Shaping a nanobody against malonate decarboxylase acyl carrier protein

Target, malonate decarboxylase acyl carrier protein: METLRYRFDGRNGARTGLDHALVGVVASGNLEVLVERVPLGGAMEIEIVTAARGFGEIWQAVLDDFAARHSLQDVRISINDVGATPAVVSLRLEQAIDVLQGADA

Starting nanobody: QVQLVESGGGLVQAGGTLKLSCAASGSISSLRSLAWYRQAPGKQRELVASIEYNGDTGYADSVKGRFTISKDNAENTLYLRMNSLKPEDTAVYYCKALRLAGGELTPYWGQGTQVTVSS

Folding the sequences together gives this model.
Amino acid sequence: METLRYRFDGRNGARTGLDHALVGVVASGNLEVLVERVPLGGAMEIEIVTAARGFGEIWQAVLDDFAARHSLQDVRISINDVGATPAVVSLRLEQAIDVLQGADA
Amino acid sequence: QVQLVESGGGLVQAGGTLKLSCAASGSISSLRSLAWYRQAPGKQRELVASIEYNGDTGYADSVKGRFTISKDNAENTLYLRMNSLKPEDTAVYYCKALRLAGGELTPYWGQGTQVTVSS
């Protein structure tokens, strides 16, 4: 198990929607994503507990892309990953935002 | 099932100190997060302070440096120590617990305690 932490400052997205969201499952090739509203001074924090070691650069790339497409502030995203591919990671992150913001899919 | 009961609210003069407590009917050591919210009349409920399972804390800018969130796992109690209180802090204060177990996310809310800060 590896624990990774990423922080994105200077976010300006609206603080509307729900206080939390949970999507996904802790299962092989998948991940669970928890999003919580937390007071972070306009930041987004992402914590990852992953079964796969040594993928920090790939996680950084996926999260940089996600952060460029979404300006969430005062959120903590907690990811429990069991070997998901980058495509599955991106899918779960998008689902989590949709739930948090109250959008019907 | 977790029940949350807030106490420690009241009337205090500006500049004063209060300590709020939130007693839980079950163990808080396994909860994902605990938080204090407040709601002033005619306003939306706002997040004031949070403490995560790993001990990380966060504070709204309006209370940072004046309020301290803490918990006591042995007594199953969440606290909010409020120093340098201002009239703008007048609100009903609620505690919230978030439980993540077996792939299910369950929020619990207290019924609130009134804090009134006179000038």

The site is a patch of target strands and adjoining loops. It mixes hydrophobic Leu22, Leu34, Val38 and Pro39 with His20, Ser78, acidic Asp19, Glu36 and Glu47, and basic Arg5 and Arg76. Both chains are numbered sequentially, without an antibody numbering scheme.

Every structure and every gain or loss in binding here is computed, and none has been checked by experiment. Each step alters the incumbent, the best design so far, and is compared with it.

Step 1. Binder Ser50, in CDR2, only grazes target Val38 and Pro39. What does Ser50 to Tyr do?

Result: A large predicted loss, with no reliable placement of the nanobody. The ring probably needs more room than this spot offers. The starting design remains the incumbent.

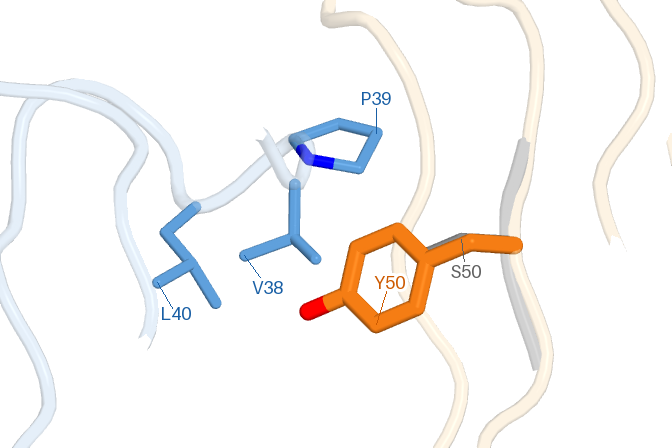
Ser50 to Tyr, laid onto the earlier pose near target Val38 and Pro39, with the old side chain gray, the new one orange and target residues blue. In every panel, a dashed line is a polar contact in that particular model; the description keeps to bonds found in a majority of the models.

Step 2. Binder Tyr53 in CDR2 hydrogen-bonds to target Glu47. In CDR3, Glu104 brushes target Leu22, and Leu105 rests against His20, Leu22 and Leu34. How do Tyr53 to Ser, Glu104 to Asp and Leu105 to Phe fare together?

Result: The variant is much less likely to bind, by the model, and is dropped. Its pose is uncertain. Serine may fall short of Glu47, or phenylalanine may crowd the strands.

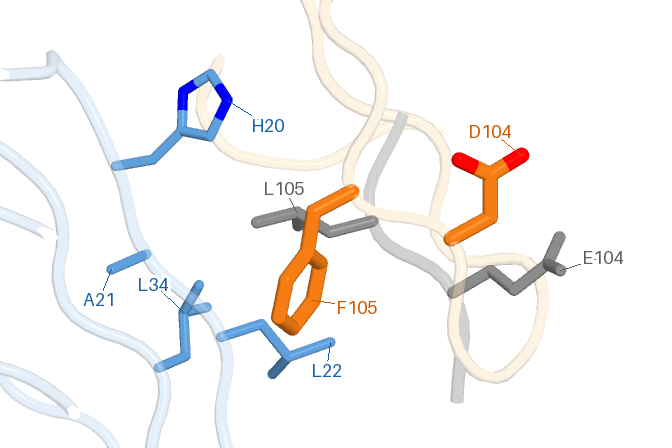
Leu105 to Phe and Glu104 to Asp, laid onto the earlier pose by target His20, Leu22 and Leu34.

Step 3. Binder Tyr59 in CDR2 skims target Pro39, Gly103 in CDR3 skims Leu22 and Glu32, and Leu105 covers His20, Leu22 and Leu34. What follows from Tyr59 to Trp, Gly103 to Arg and Leu105 to Glu?

Result: The set is predicted to diminish binding sharply and is discarded. No dependable pose emerges. A charge pressed against the target's leucines is a plausible cause, though untested alone.

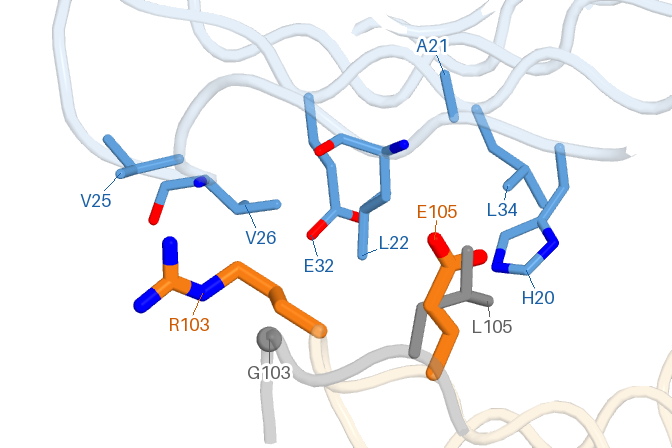
Leu105 to Glu and Gly103 to Arg, with target His20, Leu22, Glu32 and Leu34.

Step 4. Binder Pro107, late in CDR3, lies against target His20. What is the effect of Pro107 to Asn?

Result: A large predicted loss, so proline stays. The model cannot settle on a pose. Asparagine perhaps gives up the ring's packing without placing its amide where it can compensate.

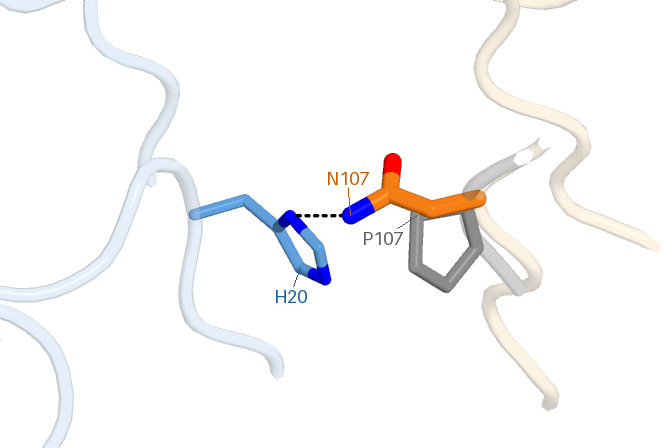
Pro107 to Asn beside target His20.

Step 5. Binder Gly58 and Tyr59 lightly touch target Pro39, while Lys96, at the base of CDR3, hydrogen-bonds to His20. What comes of Gly58 to Leu, Tyr59 to Val and Lys96 to Leu?

Result: Binding is far less likely, by the model, and the incumbent stands. The complex has no trustworthy arrangement. Leucine cannot make the lysine's hydrogen bond, and it may also be too bulky at 58.

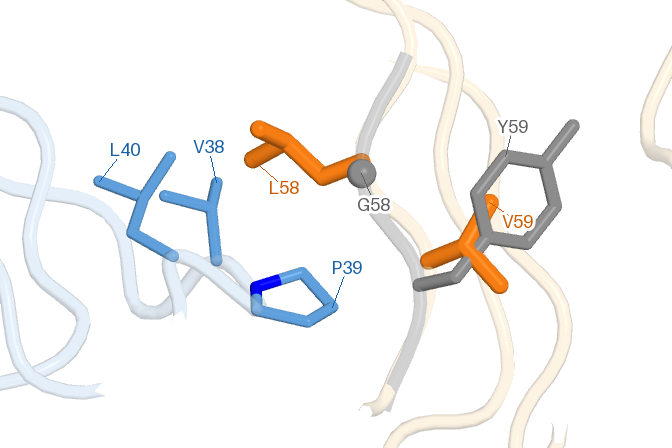
Gly58 to Leu and Tyr59 to Val, laid onto the earlier pose near target Val38 and Pro39.

Step 6. Binder Ser33 in CDR1 hydrogen-bonds to target Glu36, and Tyr53 to Glu47. Asp56 in CDR2 forms a salt bridge with target Arg76 but sits near Glu45. What about Ser33 to Thr, Tyr53 to Ile and Asp56 to Asn?

Result: A predicted loss, milder than the earlier ones, and nothing is kept. The pose is unresolved. Giving up both the tyrosine hydroxyl and the aspartate charge could account for it.

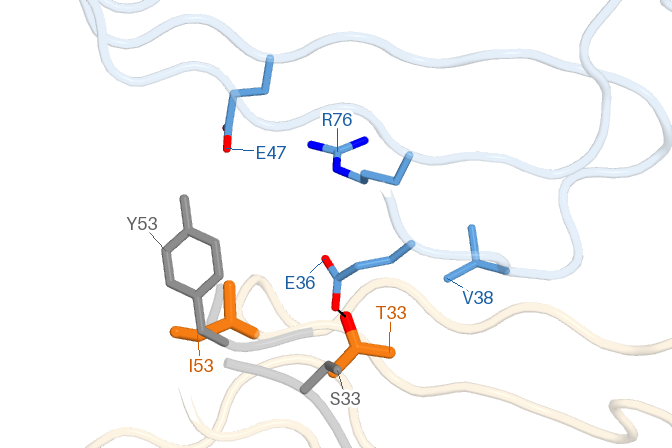
Ser33 to Thr and Tyr53 to Ile, with target Glu36, Glu47 and Arg76.

Step 7. Binder Ser33 offers its hydroxyl to target Glu36. How does Ser33 to Arg compare?

Result: It is predicted to diminish binding greatly, and serine stays. No convincing pose is found. The charge complements Glu36, but arginine may be too long, and binder Arg32 already pairs with that glutamate.

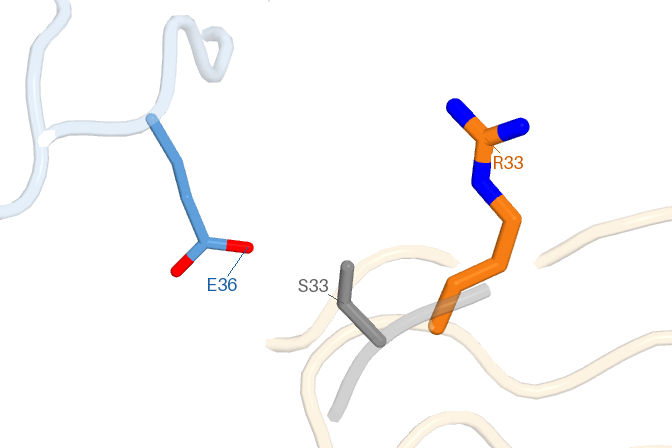
Ser33 to Arg beside target Glu36.

Step 8. Binder Glu52 in CDR2 leans on target Arg76, close to the like charge of Glu36. Asp56 pairs with Arg76 near Glu45, and Leu105 covers His20, Leu22 and Leu34. What happens with Glu52 to Arg, Asp56 to Glu and Leu105 to Ala?

Result: A large predicted gain, and this variant becomes the incumbent. Arg52 forms a salt bridge with target Glu47, hydrogen-bonds to Ser78 and packs against Arg76, despite the nearby positive charges of Arg5 and Arg76. Glu56 pairs with target Arg5. Ala105 retains contact with Leu22, and its backbone hydrogen-bonds to His20.

Elsewhere, binder Arg32 no longer sits close to Arg76, while the Tyr53 bond to Glu47 and the contact of framework Tyr37 with Asp19 disappear. Better charge matching and a closer CDR3 backbone may both contribute, but the three substitutions cannot be credited separately.

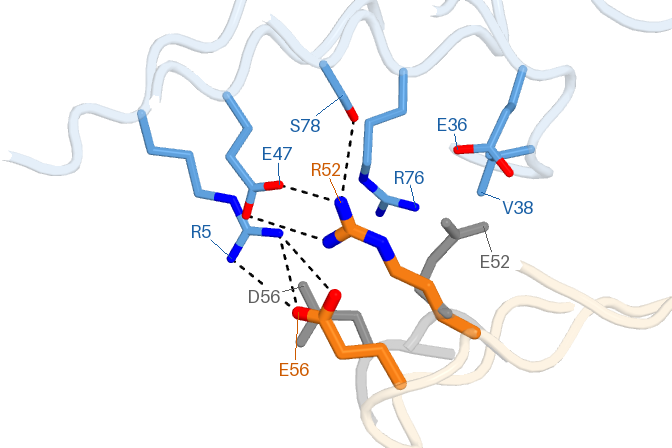
Glu52 to Arg and Asp56 to Glu, with target Arg5, Glu36, Glu47, Arg76 and Ser78.

Step 9. Binder Arg52 engages target Glu47, Arg76 and Ser78. Gly58 grazes Pro39, and Gly103 grazes Leu22 and Glu32. Where do Arg52 to Pro, Gly58 to Leu and Gly103 to Leu lead?

Result: To a large predicted loss, leaving the step 8 design in place. The nanobody's position becomes uncertain. Proline removes the salt bridge and may distort CDR2, and either leucine could add crowding.

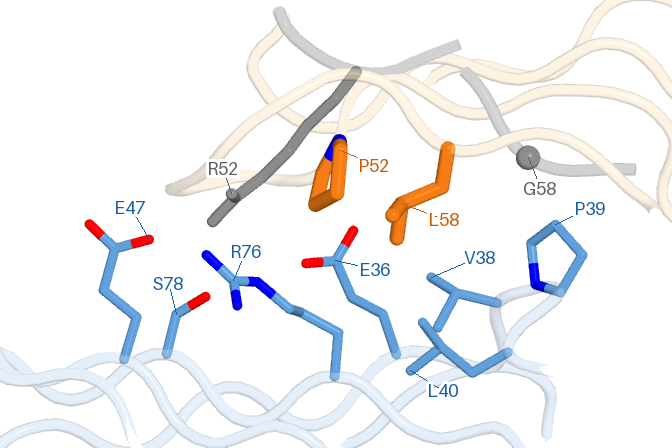
Arg52 to Pro and Gly58 to Leu, with target Pro39, Glu47, Arg76 and Ser78.

Step 10. Binder Gly58 and Tyr59 make only glancing contact with target Pro39, and Gly102 in CDR3 has no consistent partner. What do Gly58 to Ala, Tyr59 to Ser and Gly102 to Tyr do?

Result: They are predicted to boost binding, and all three join the incumbent. Ala58 now packs against Pro39, Ser59 still only brushes it, and Tyr102 finds no regular partner. Arg52 loses its hydrogen bond to Ser78. The new methyl may fill a small gap, although no variant isolates it.

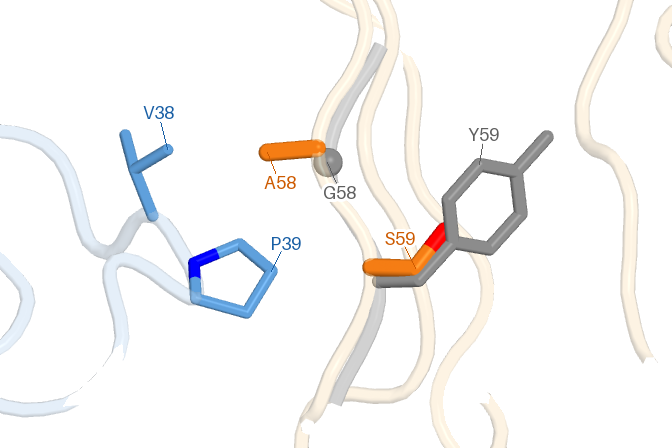
Gly58 to Ala and Tyr59 to Ser near target Val38 and Pro39.

Step 11. Binder Arg32 in CDR1 lies on target Leu34, pairs with Glu36 and hydrogen-bonds to Ser78. Ala105 touches Leu22 and bonds to His20, which Pro107 also contacts. How do Arg32 to His, Ala105 to His and Pro107 to His perform?

Result: The variant is much less likely to bind, by the model, and is set aside without a credible pose. Histidine lacks arginine's reach and dependable charge, and two more rings may crowd target His20.

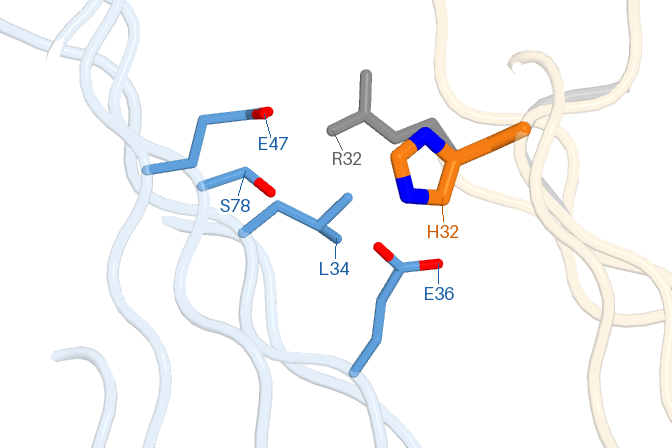
Arg32 to His, laid onto the earlier pose with target Leu34, Glu36 and Ser78.

Step 12. Binder Pro107 still rests on target His20. What does Pro107 to Tyr bring?

Result: A large predicted loss, so the incumbent holds. Tyr107 also packs against His20, but the backbone hydrogen bond from binder Ala105 to that histidine is gone. The bigger ring may push CDR3 out of position.

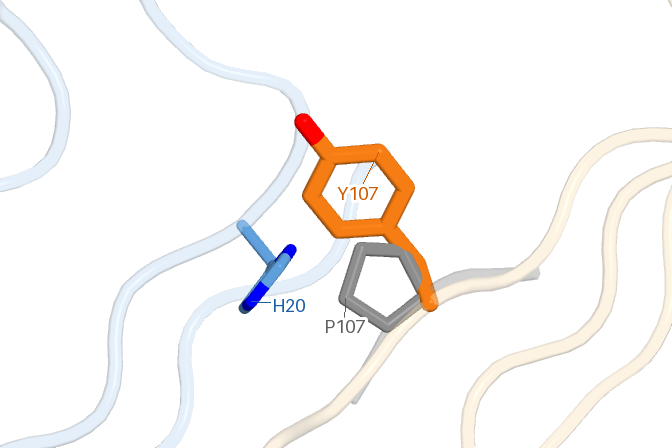
Pro107 to Tyr beside target His20.

Step 13. Binder Ala58 sits against target Pro39, Leu98 in CDR3 against His20 and Glu36, and Pro107 against His20. What results from Ala58 to Leu, Leu98 to Gln and Pro107 to Gln?

Result: The trio is predicted to diminish binding severely and is not kept. No firm pose appears. Glutamine may pack poorly around His20, and Leu58 has now featured in three losses, though never alone.

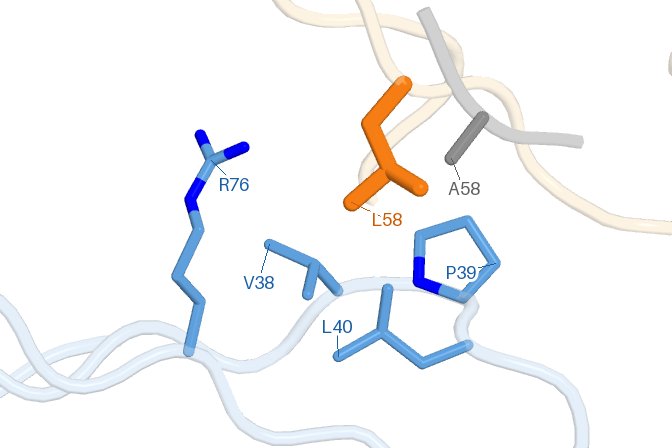
Ala58 to Leu near target Val38, Pro39 and Leu40.

Step 14. Binder Pro107 meets target His20 through packing alone. What is the effect of Pro107 to Ser?

Result: The variant is more likely to bind, by the model, and becomes the incumbent. Ser107 hydrogen-bonds to target Asp19 and His20, and binder Lys96 gains packing and a salt bridge with Asp19. Asparagine lost here on the starting design, so polarity alone seems insufficient. Serine's small size probably lets these groups approach each other.

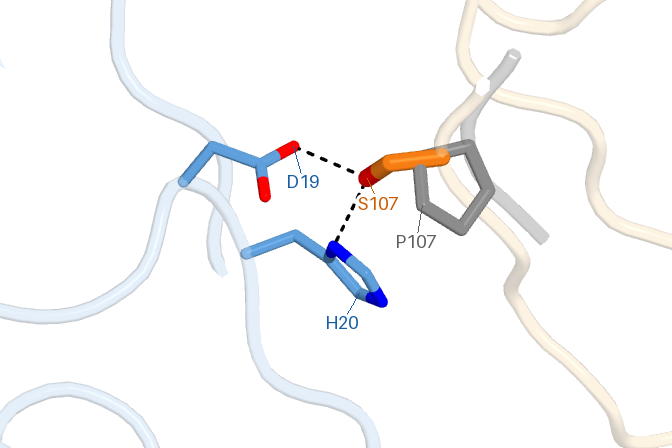
Pro107 to Ser with target Asp19 and His20.

Step 15. Binder Arg52 pairs with target Glu47 and lies along Arg76, near the like charges of that residue and Arg5. How does Arg52 to Gly turn out?

Result: A large predicted loss, and arginine stays. Gly52 makes no lasting contact with the target. This lone substitution suggests that the salt bridge and packing outweigh any repulsion, though added backbone flexibility may also matter.

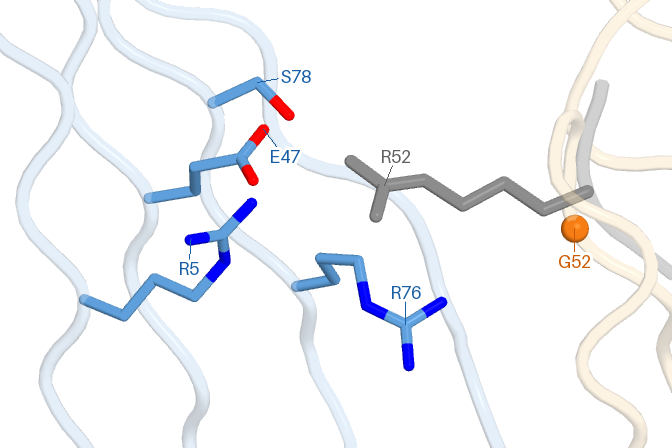
Arg52 to Gly with target Arg5, Glu47, Arg76 and Ser78.

Step 16. Binder Ser50 skims target Val38 and Pro39, Lys96 pairs with Asp19, and Gly103 skims Leu22 and Glu32. What follows from Ser50 to Tyr, Lys96 to Ile and Gly103 to Phe?

Result: Binding becomes far less likely, by the model, and the set is dropped. The pose is indeterminate. Tyr50 was already unfavorable alone, and isoleucine cannot form the salt bridge, so either could contribute.

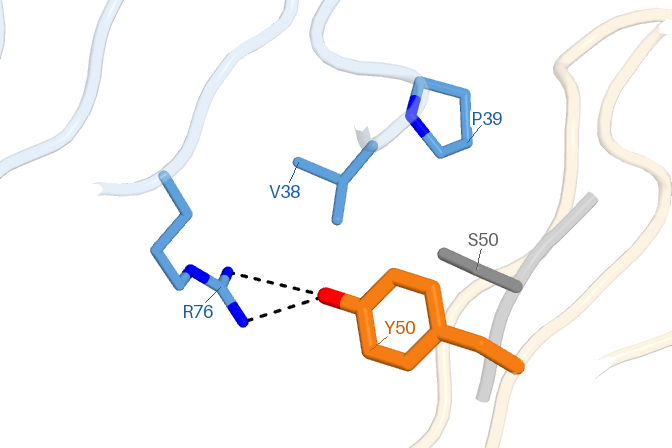
Ser50 to Tyr with target Val38, Pro39 and Arg76.

The best design overall is that of step 14, a large predicted gain over the start with a confidently modelled interface. It carries Glu52 to Arg, Asp56 to Glu, Gly58 to Ala, Tyr59 to Ser, Gly102 to Tyr, Leu105 to Ala and Pro107 to Ser.

Final nanobody: QVQLVESGGGLVQAGGTLKLSCAASGSISSLRSLAWYRQAPGKQRELVASIRYNGETASADSVKGRFTISKDNAENTLYLRMNSLKPEDTAVYYCKALRLAYGEATSYWGQGTQVTVSS

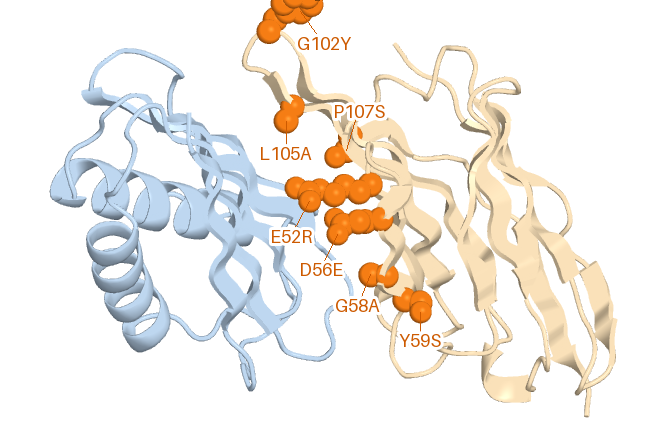
The whole final complex, target pale blue and binder pale orange, with side chains that differ from the start as orange spheres.

The predictions favor a binder that meets this target's three key acidic residues with well-placed partners. Binder Arg32 and Ser33 hold target Glu36, Arg52 reaches Glu47, and Lys96 pairs with Asp19, while a small hydroxyl at 107 bonds to Asp19 and His20. The case for Glu56 is weaker, since it ends up near target Glu47 and without its salt bridge to Arg5.

For packing, they favor modest hydrophobic side chains: binder Leu98 on target His20, Leu100 and Ala105 on Leu22, and framework Leu47 and Ala58 on Pro39. Framework Trp109 also rests on Asp19.

They disfavor tyrosine at binder position 50, arginine at 33, glycine at 52, and asparagine or tyrosine at 107. Bulk at 58 or 103 and removal of Arg32 or Lys96 also look best avoided, though that evidence comes only from combined substitutions.